# Interface swaps in an antibody Fv against a Vibrio WGR domain protein

The target was a WGR domain-containing protein from Vibrio, possibly a single domain of it. Its binding site spanned two strands, their adjoining loops and part of a helix.

Target sequence: MPRSDLDGLDISTIKFKMYHCNDNGSNKLWGYTCLGADTLVVYGAKGQKLNFYRKTHQSELLARNYIDKKVKEKMKKQYQFTQINCFSKNELRFATP

Starting Fv: VH: QVQLQESGPGLVKPSETLSLTCTVSGFPIEYNFWHWVRQAPGKGLEWLGVIPSKDYTYYNTPFTSRLTISVDTSKNQFSLKLSSVTAADTAVYYCARSGGRALDHWGQGTLVTVSS VL: EIVLTQSPDFQSVTPKEKVTITCRASQSVGSNLHWYQQKPDQSPKLLIKHASTLESGIPSRFSGSGSGTDFTLTINSLEAEDAATYYCQQSLNFPYTFGQGTKLEIK

Predicted starting complex, target first:
Amino acid sequence: MPRSDLDGLDISTIKFKMYHCNDNGSNKLWGYTCLGADTLVVYGAKGQKLNFYRKTHQSELLARNYIDKKVKEKMKKQYQFTQINCFSKNELRFATP
Amino acid sequence: QVQLQESGPGLVKPSETLSLTCTVSGFPIEYNFWHWVRQAPGKGLEWLGVIPSKDYTYYNTPFTSRLTISVDTSKNQFSLKLSSVTAADTAVYYCARSGGRALDHWGQGTLVTVSS
Amino acid sequence: EIVLTQSPDFQSVTPKEKVTITCRASQSVGSNLHWYQQKPDQSPKLLIKHASTLESGIPSRFSGSGSGTDFTLTINSLEAEDAATYYCQQSLNFPYTFGQGTKLEIK
Repeated sequence: MPRSDLDGLDISTIKFKMYHCNDNGSNKLWGYTCLGADTLVVYGAKGQKLNFYRKTHQSELLARNYIDKKVKEKMKKQYQFTQINCFSKNELRFATP
Repeated sequence: QVQLQESGPGLVKPSETLSLTCTVSGFPIEYNFWHWVRQAPGKGLEWLGVIPSKDYTYYNTPFTSRLTISVDTSKNQFSLKLSSVTAADTAVYYCARSGGRALDHWGQGTLVTVSS
Repeated sequence: EIVLTQSPDFQSVTPKEKVTITCRASQSVGSNLHWYQQKPDQSPKLLIKHASTLESGIPSRFSGSGSGTDFTLTINSLEAEDAATYYCQQSLNFPYTFGQGTKLEIK
């Protein structure tokens, strides 16, 4: 189980911009934050542990451009910004490298 | 308590621009999606457009050349401008919020009459 | 553009009776269909979201069913205050579209 995704992070202090999509009565969540050249993402079904990943870009500008594109894609699928949220470590599921 | 209230002139001359503002209280406008819907006298509901963010809007096809929807987060307001109006644009105009894709909160509506 | 066709356009109904209003979509919208009530000189009010979920504060005599292309709004025991025009609306894609409306009157 990799711990590199959390290196240098206190995940409980990270504020995620959370987007909510209700498609066919199914509640999907997607959220992000930018941290320098990193993008941190959570996603999954409401009421379950959310998947977490961290992606490092070549620059802070590239990280911002990446996430701005992703946000526009999510809005076209009618994901709506609904809250800012922090997560405890046990609310998240980490990907295997 | 989320409340939406339309404001603007009730009478607009043909060929001029119809301009309305929706003031939102009890809820931050940077969240959720914000819509304009109108209803001509005795007619059904017509969806005009939505503003998910200041950088993304979607307008119903007949209105793409005449309609502008904008948001002012500092005033917690969003606005509608409809240019080159005719008598056919006489309607009650509603602002509304969508949550989970349903239009769950509506303003009281404001009648705009297009007449010389 | 997704067209919603309601039936009937108009219905005059005796109190306490069951009322059924239908909405048919020109293509599948899944459960992305919502019902609104509009009383005279009032704004629309959300009744049913996502085909069958009753909005908070709406009386339980209202119910919704269906998915895909065929949807039904039911009022199980009509009350005088239910005299209104009812609209379905799809939210699968922009532009959102409304049905033409069904006007209910009380005999």

Binding was never measured: all structures and outcomes here were computed predictions. Antibody residues are marked HC (heavy chain) or LC (light chain) and numbered sequentially along each chain. Unmarked residues belong to the target. Each trial modified the parent sequence, meaning the best design up to that point.

## HC Y31M/G99N

HC Tyr31 in CDR-H1 lay against target Phe81, Thr82 and Gln83, while HC Gly99 in CDR-H3 grazed Gln80. The variant was predicted to bind more strongly than the parent sequence and replaced it. Both new residues kept the old contacts, leaving the gain unexplained and attributable to neither swap alone.

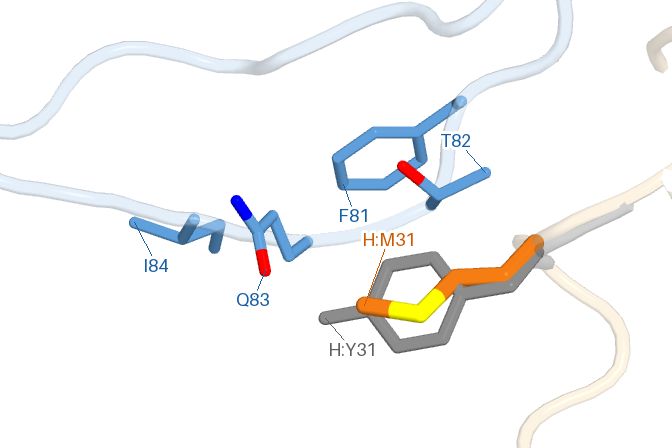
HC Y31M beside Phe81, Thr82, Gln83 and Ile84, with the old side chain gray, the new one orange and target residues blue. Dashes in these pictures mark polar contacts in a single prediction; the text follows the consensus of the predictions, so the two can differ.

## LC Y96P

LC Tyr96 in CDR-L3 rested on Gln78 and hydrogen-bonded to it. With proline present, the modelled hold on the target loosened, and the swap was dropped. LC Pro96 made no lasting target contact, suggesting that tyrosine's reach and hydroxyl helped secure Gln78.

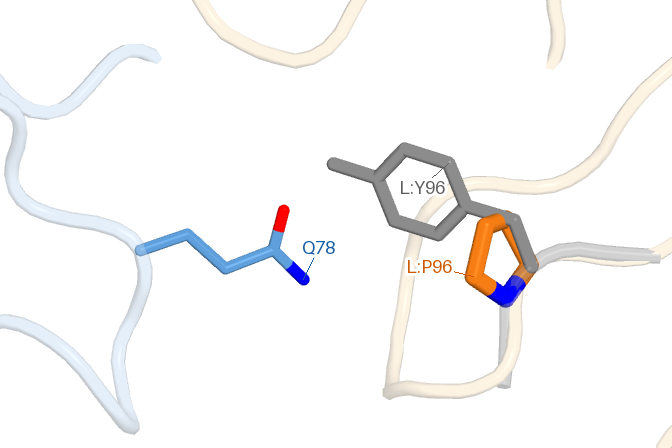
LC Y96P beside target Gln78.

## HC S98T / LC F94L

HC Ser98 in CDR-H3 hydrogen-bonded to Gln80, and LC Phe94 in CDR-L3 leaned on Gln78. The pair left predicted affinity lower and was set aside. HC Thr98 kept the bond, but LC Leu94 hardly reached Gln78. Lost aromatic packing was a plausible cause, although the swaps were not separated.

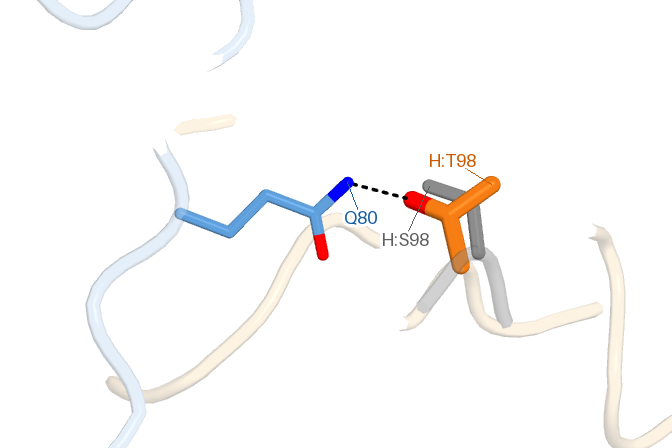
HC S98T beside target Gln80.

## HC G100L

HC Gly100 in CDR-H3 only brushed Asn22 and Gln80. Following the swap, the complex showed improved computed binding, and leucine was carried forward. HC Leu100 packed against His20, Cys21, Asn22 and Gln80, with a backbone hydrogen bond to Gln80. HC Asn99 took over from HC Ser98 in bonding to Gln80. Covering this strand surface probably outweighed the packing lost between HC Tyr56 and Lys76 and between HC Arg101 and Asp23.

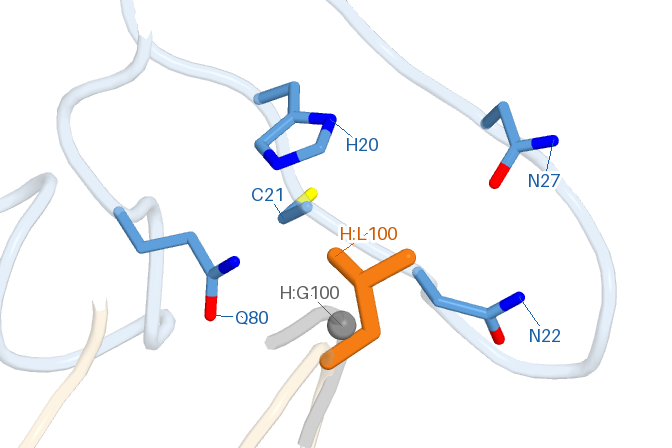
HC G100L among target His20, Cys21, Asn22, Asn27 and Gln80.

## HC E30Y / LC N93L

HC Glu30 in CDR-H1 skimmed Phe81, and LC Asn93 in CDR-L3 skimmed Gln78. Relative to the parent sequence, the swaps greatly weakened the predicted association and were discarded. No reliable pose emerged, and the faint original contacts did not explain so large a loss.

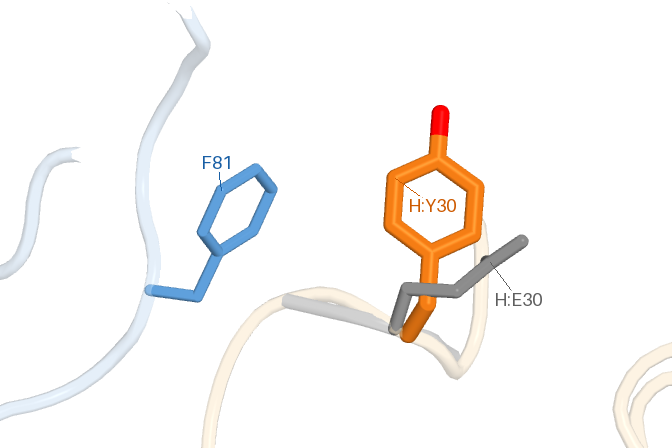
HC E30Y beside target Phe81.

## HC N32H/R101S

HC Asn32 in CDR-H1 hydrogen-bonded to Gln80. HC Arg101 in CDR-H3 bonded to the backbones of Asn22 and Lys77 and lay along Gln78. Carrying both swaps, the Fv formed a far weaker modelled interaction, so neither was kept. Its placement was uncertain. Serine was probably too short to bridge two target segments as arginine had, but histidine may also have contributed.

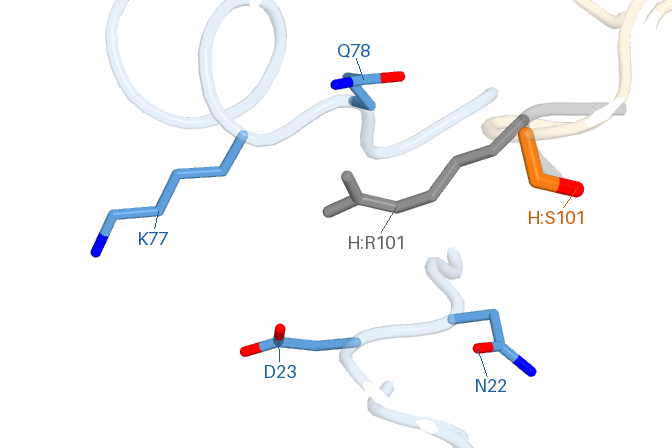
HC R101S laid onto the earlier pose, with target Asn22, Asp23, Lys77 and Gln78.

## HC N32D/S98M

HC Asn32 hydrogen-bonded to Gln80, which HC Ser98 now scarcely met. In the prediction, the variant seemed to bind far less strongly than the parent sequence, and it was dropped. Without a trustworthy pose the cause remained open: either a partly buried charge or extra bulk near Gln80 could have been costly.

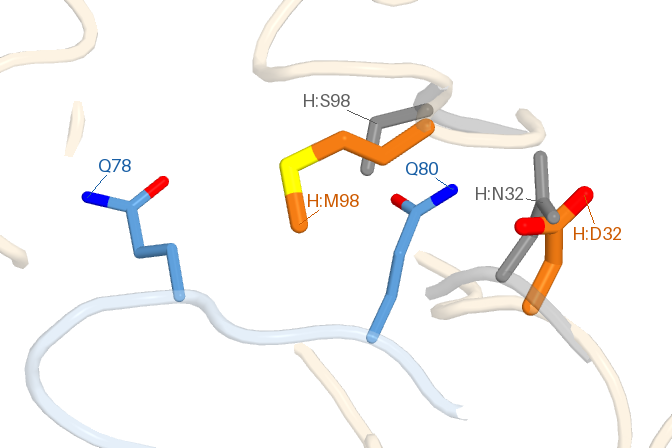
HC N32D/S98M laid onto the earlier pose, with target Gln78 and Gln80.

## HC L100K / LC F94K

HC Leu100 covered His20, Cys21, Asn22 and Gln80, while LC Phe94 flanked Gln78. With both lysines present, the predicted hold loosened sharply, and the parent sequence stood. The complex could not be placed with confidence. Two charges at packing positions may have been costly to strip of water.

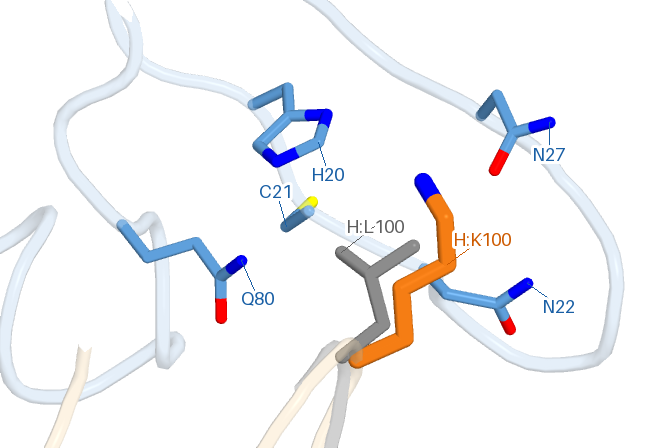
HC L100K laid onto the earlier pose, with target His20, Cys21, Asn22 and Gln80.

## HC Y56L/S98N

HC Tyr56 in CDR-H2 lay on the helix at Lys72 and Met75 and bonded to the Asp68 backbone. HC Ser98 grazed Gln80. The pair left expected affinity higher and joined the parent sequence. HC Leu56 kept only Met75, a suitable nonpolar partner, while HC Asn98 bonded to Gln80 through both backbone and side chain. Bonds from HC Asn99 to Gln80 and from HC Arg101 to Lys77 disappeared. This trial alone could not apportion the gain.

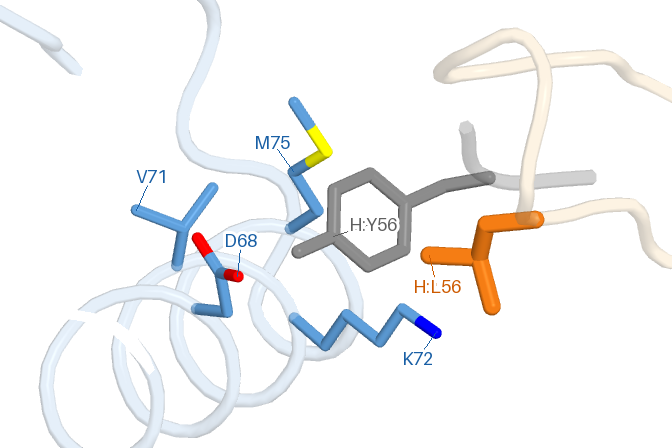
HC Y56L beside target Asp68, Val71, Lys72 and Met75.

## HC N98S

This swap restored serine where HC Asn98 hydrogen-bonded to Gln80. Following it, the complex showed essentially unchanged predicted binding, so asparagine stayed. HC Ser98 made little contact, but HC Asn99 regained its Gln80 bond and HC Asn32 packed there too, apparently compensating. By inference, HC Y56L had supplied most of the preceding gain, though its contacts did not show why.

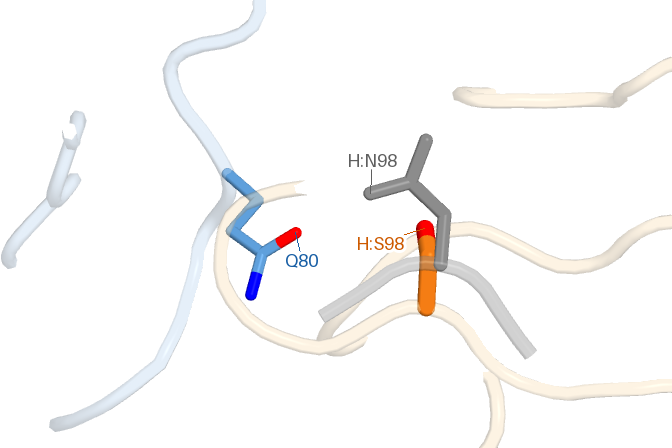
HC N98S beside target Gln80.

## HC M31I

HC Met31 rested against Phe81 and Thr82. Relative to the parent sequence, isoleucine strengthened the computed association and was retained. It touched the same two residues, while HC Asn32 gained a bond to Gln80 and HC Arg101 a salt bridge with Asp23. LC Asn32 switched its bond from the side chain of Asn24 to the backbone. The stiffer, beta-branched side chain may have steadied CDR-H1 against the strand.

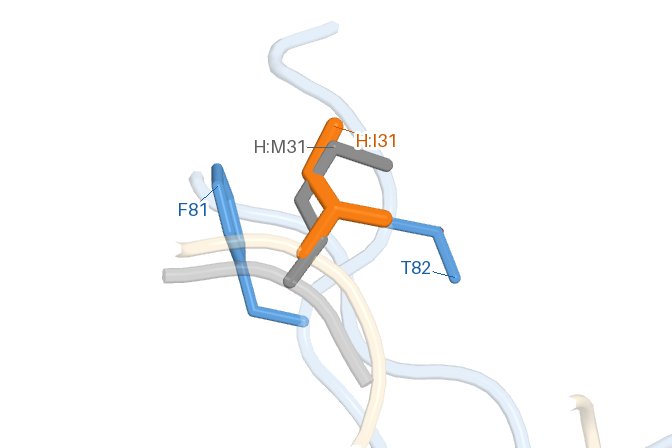
HC M31I beside target Phe81 and Thr82.

## HC L100N

HC Leu100 now lay on His20 and bonded to Gln80 through its backbone. Carrying asparagine, the Fv formed a weaker predicted interaction, so leucine remained. HC Asn100 preserved the backbone bond but packed against Asn22 instead, and LC Asn32 lost its bond to Asn24. A nonpolar side chain apparently suited the His20 ring better than a polar one of similar size.

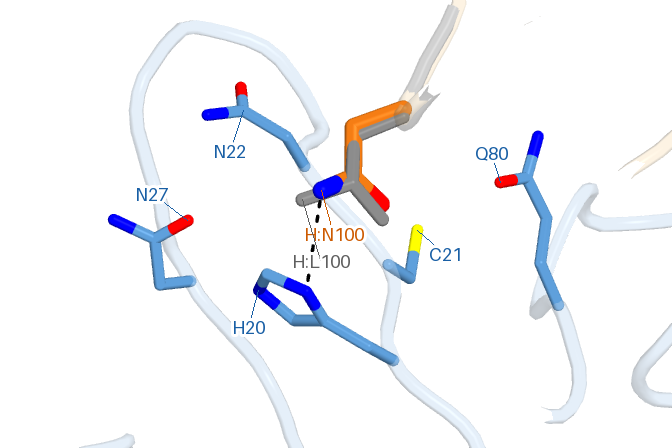
HC L100N among target His20, Cys21, Asn22, Asn27 and Gln80.

## HC F33L/L100T

HC Phe33 in CDR-H1 spanned Met75, Gln78, Tyr79 and Gln80, while HC Leu100 engaged His20 and Gln80. The variant was modelled as binding much less strongly than the parent sequence and was discarded. HC Leu33 reached only Gln80, HC Thr100 kept leucine's contacts, and HC Asn98 lost its backbone bond to Gln80. Losing the broad aromatic ring probably mattered, but threonine's share was unknown.

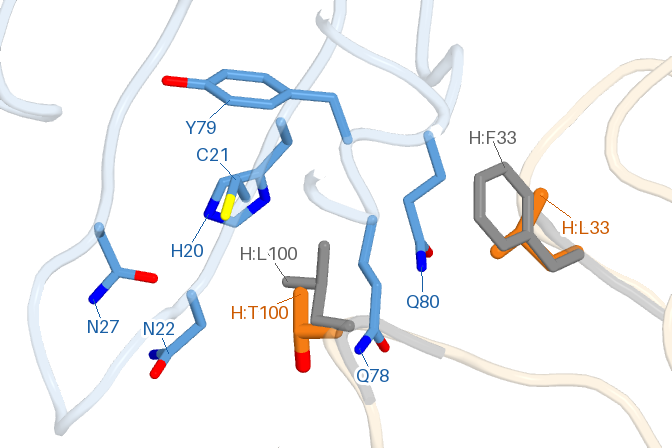
HC F33L/L100T with target His20, Asn22, Gln78, Tyr79 and Gln80.

## HC L100Y

Tyrosine replaced HC Leu100, the partner of His20 and Gln80. With it present, the expected hold loosened greatly, and the swap was dropped. HC Tyr100 kept both contacts and added Thr82, yet HC Asn98 lost its backbone bond to Gln80. The large ring may have pushed CDR-H3 out of its preferred fit.

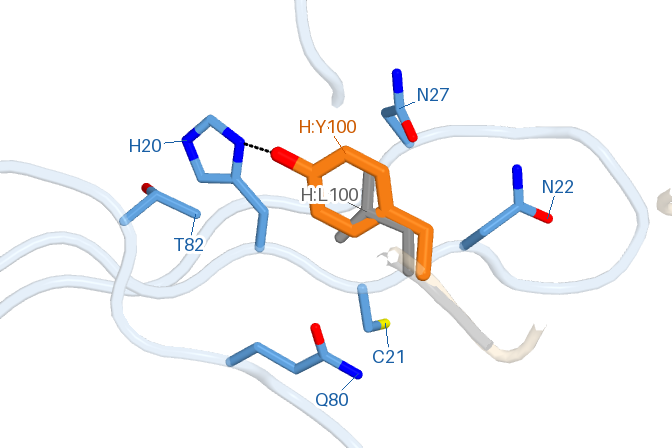
HC L100Y among target His20, Asn22, Gln80 and Thr82.

## HC I31L

HC Ile31 contacted Phe81 and Thr82. Its isomer leucine left predicted affinity far lower and was not kept. HC Leu31 touched Phe81 alone. Since methionine and isoleucine had both reached Thr82, shape seemed to matter beyond hydrophobicity, although that missing contact hardly explained the size of the drop.

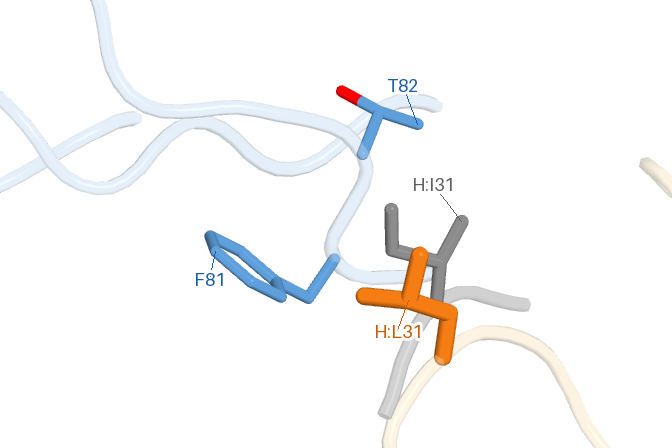
HC I31L beside target Phe81 and Thr82.

## HC I31D/N98Q

HC Ile31 sat against Phe81 and Thr82, and HC Asn98 bonded to Gln80. Following the swaps, the complex showed severely impaired computed binding, and the parent sequence stood. The Fv adopted a different pose, with the HC Asp31 backbone bonding to Asn27 and HC Gln98 holding Gln80 by its side chain only. A carboxylate was probably a poor partner for Phe81, though the longer glutamine may have shared responsibility.

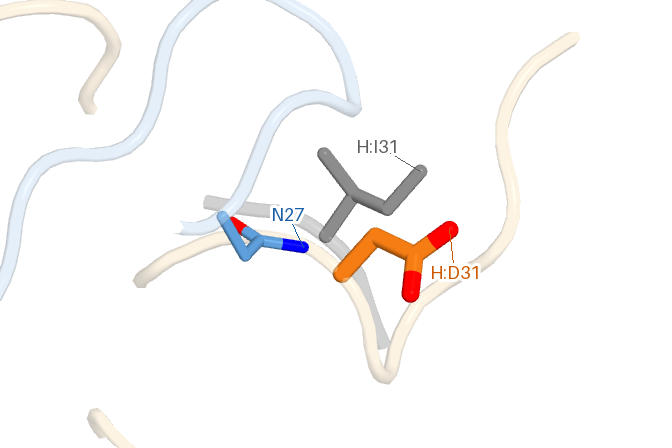
HC I31D near target Asn27, with the old binder laid onto the new pose.

## LC S31F

LC Ser31 in CDR-L1 packed against Asn24, bonded to it through its own backbone, and bonded to the Gly25 backbone. Relative to the parent sequence, the swap left the predicted association about the same, so serine stayed. LC Phe31 kept the Asn24 contacts but lost Gly25. The HC Arg101 salt bridge and the LC Asn32 bond to Asn24 also vanished. These polar contacts may have contributed little, or ring packing may have offset their loss.

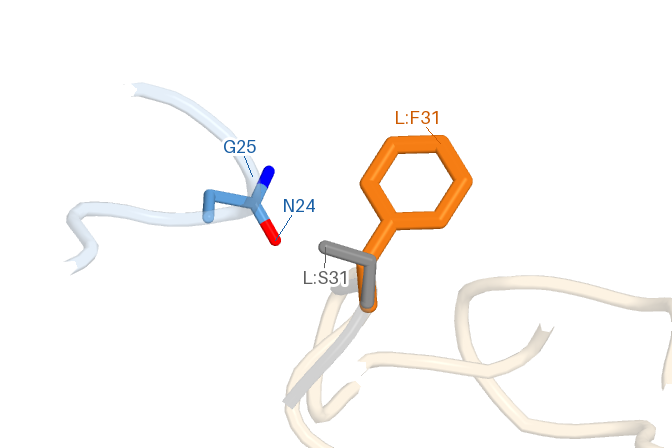
LC S31F beside target Asn24 and Gly25.

## Combined swaps: HC Y31I/Y56L/S98N/G99N/G100L

The best design overall came from the HC M31I trial. It was predicted to bind far better than the starting Fv, through a confidently modelled interface.

Final Fv: VH: QVQLQESGPGLVKPSETLSLTCTVSGFPIEINFWHWVRQAPGKGLEWLGVIPSKDLTYYNTPFTSRLTISVDTSKNQFSLKLSSVTAADTAVYYCARNNLRALDHWGQGTLVTVSS VL: EIVLTQSPDFQSVTPKEKVTITCRASQSVGSNLHWYQQKPDQSPKLLIKHASTLESGIPSRFSGSGSGTDFTLTINSLEAEDAATYYCQQSLNFPYTFGQGTKLEIK

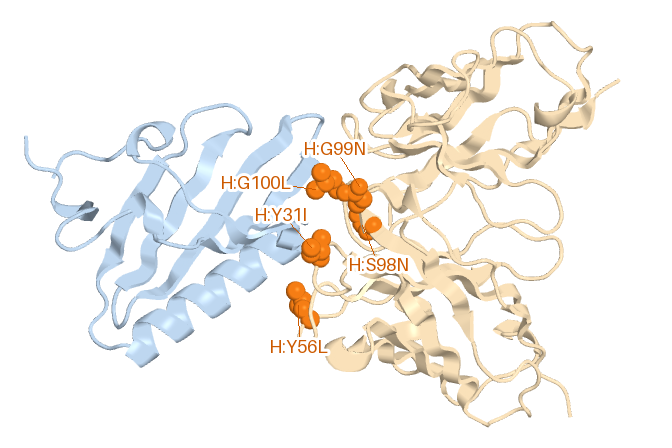
The whole final complex, with the target pale blue, the binder pale orange and side chains that differ from the start as orange spheres.

## What the predictions favored

The predictions favored nonpolar side chains of specific shape: isoleucine at HC 31 against Phe81 and Thr82, leucine at HC 100 against His20, and probably leucine at HC 56 against Met75.

Two target glutamines anchored the interface. Gln78 was surrounded by aromatic HC Phe33, LC Phe94 and LC Tyr96, with backbone bonds from LC Ser91 and LC Leu92. Gln80 suited small, neutral hydrogen-bonding partners, namely HC Asn32 and either asparagine or serine at HC 98. The HC Asn32 backbone also paired with that of Phe81, while the long, positive HC Arg101 linked Asn22, Asp23 and Lys77. LC 31 tolerated either serine or phenylalanine.

Single swaps argued against leucine at HC 31, asparagine or tyrosine at HC 100, and proline at LC 96. Paired swaps argued, less specifically, against adding charge at packing positions, trimming the aromatics around Gln78, replacing HC Asn32 or HC Arg101, and assuming that lightly contacting residues such as HC Glu30 and LC Asn93 were free to change.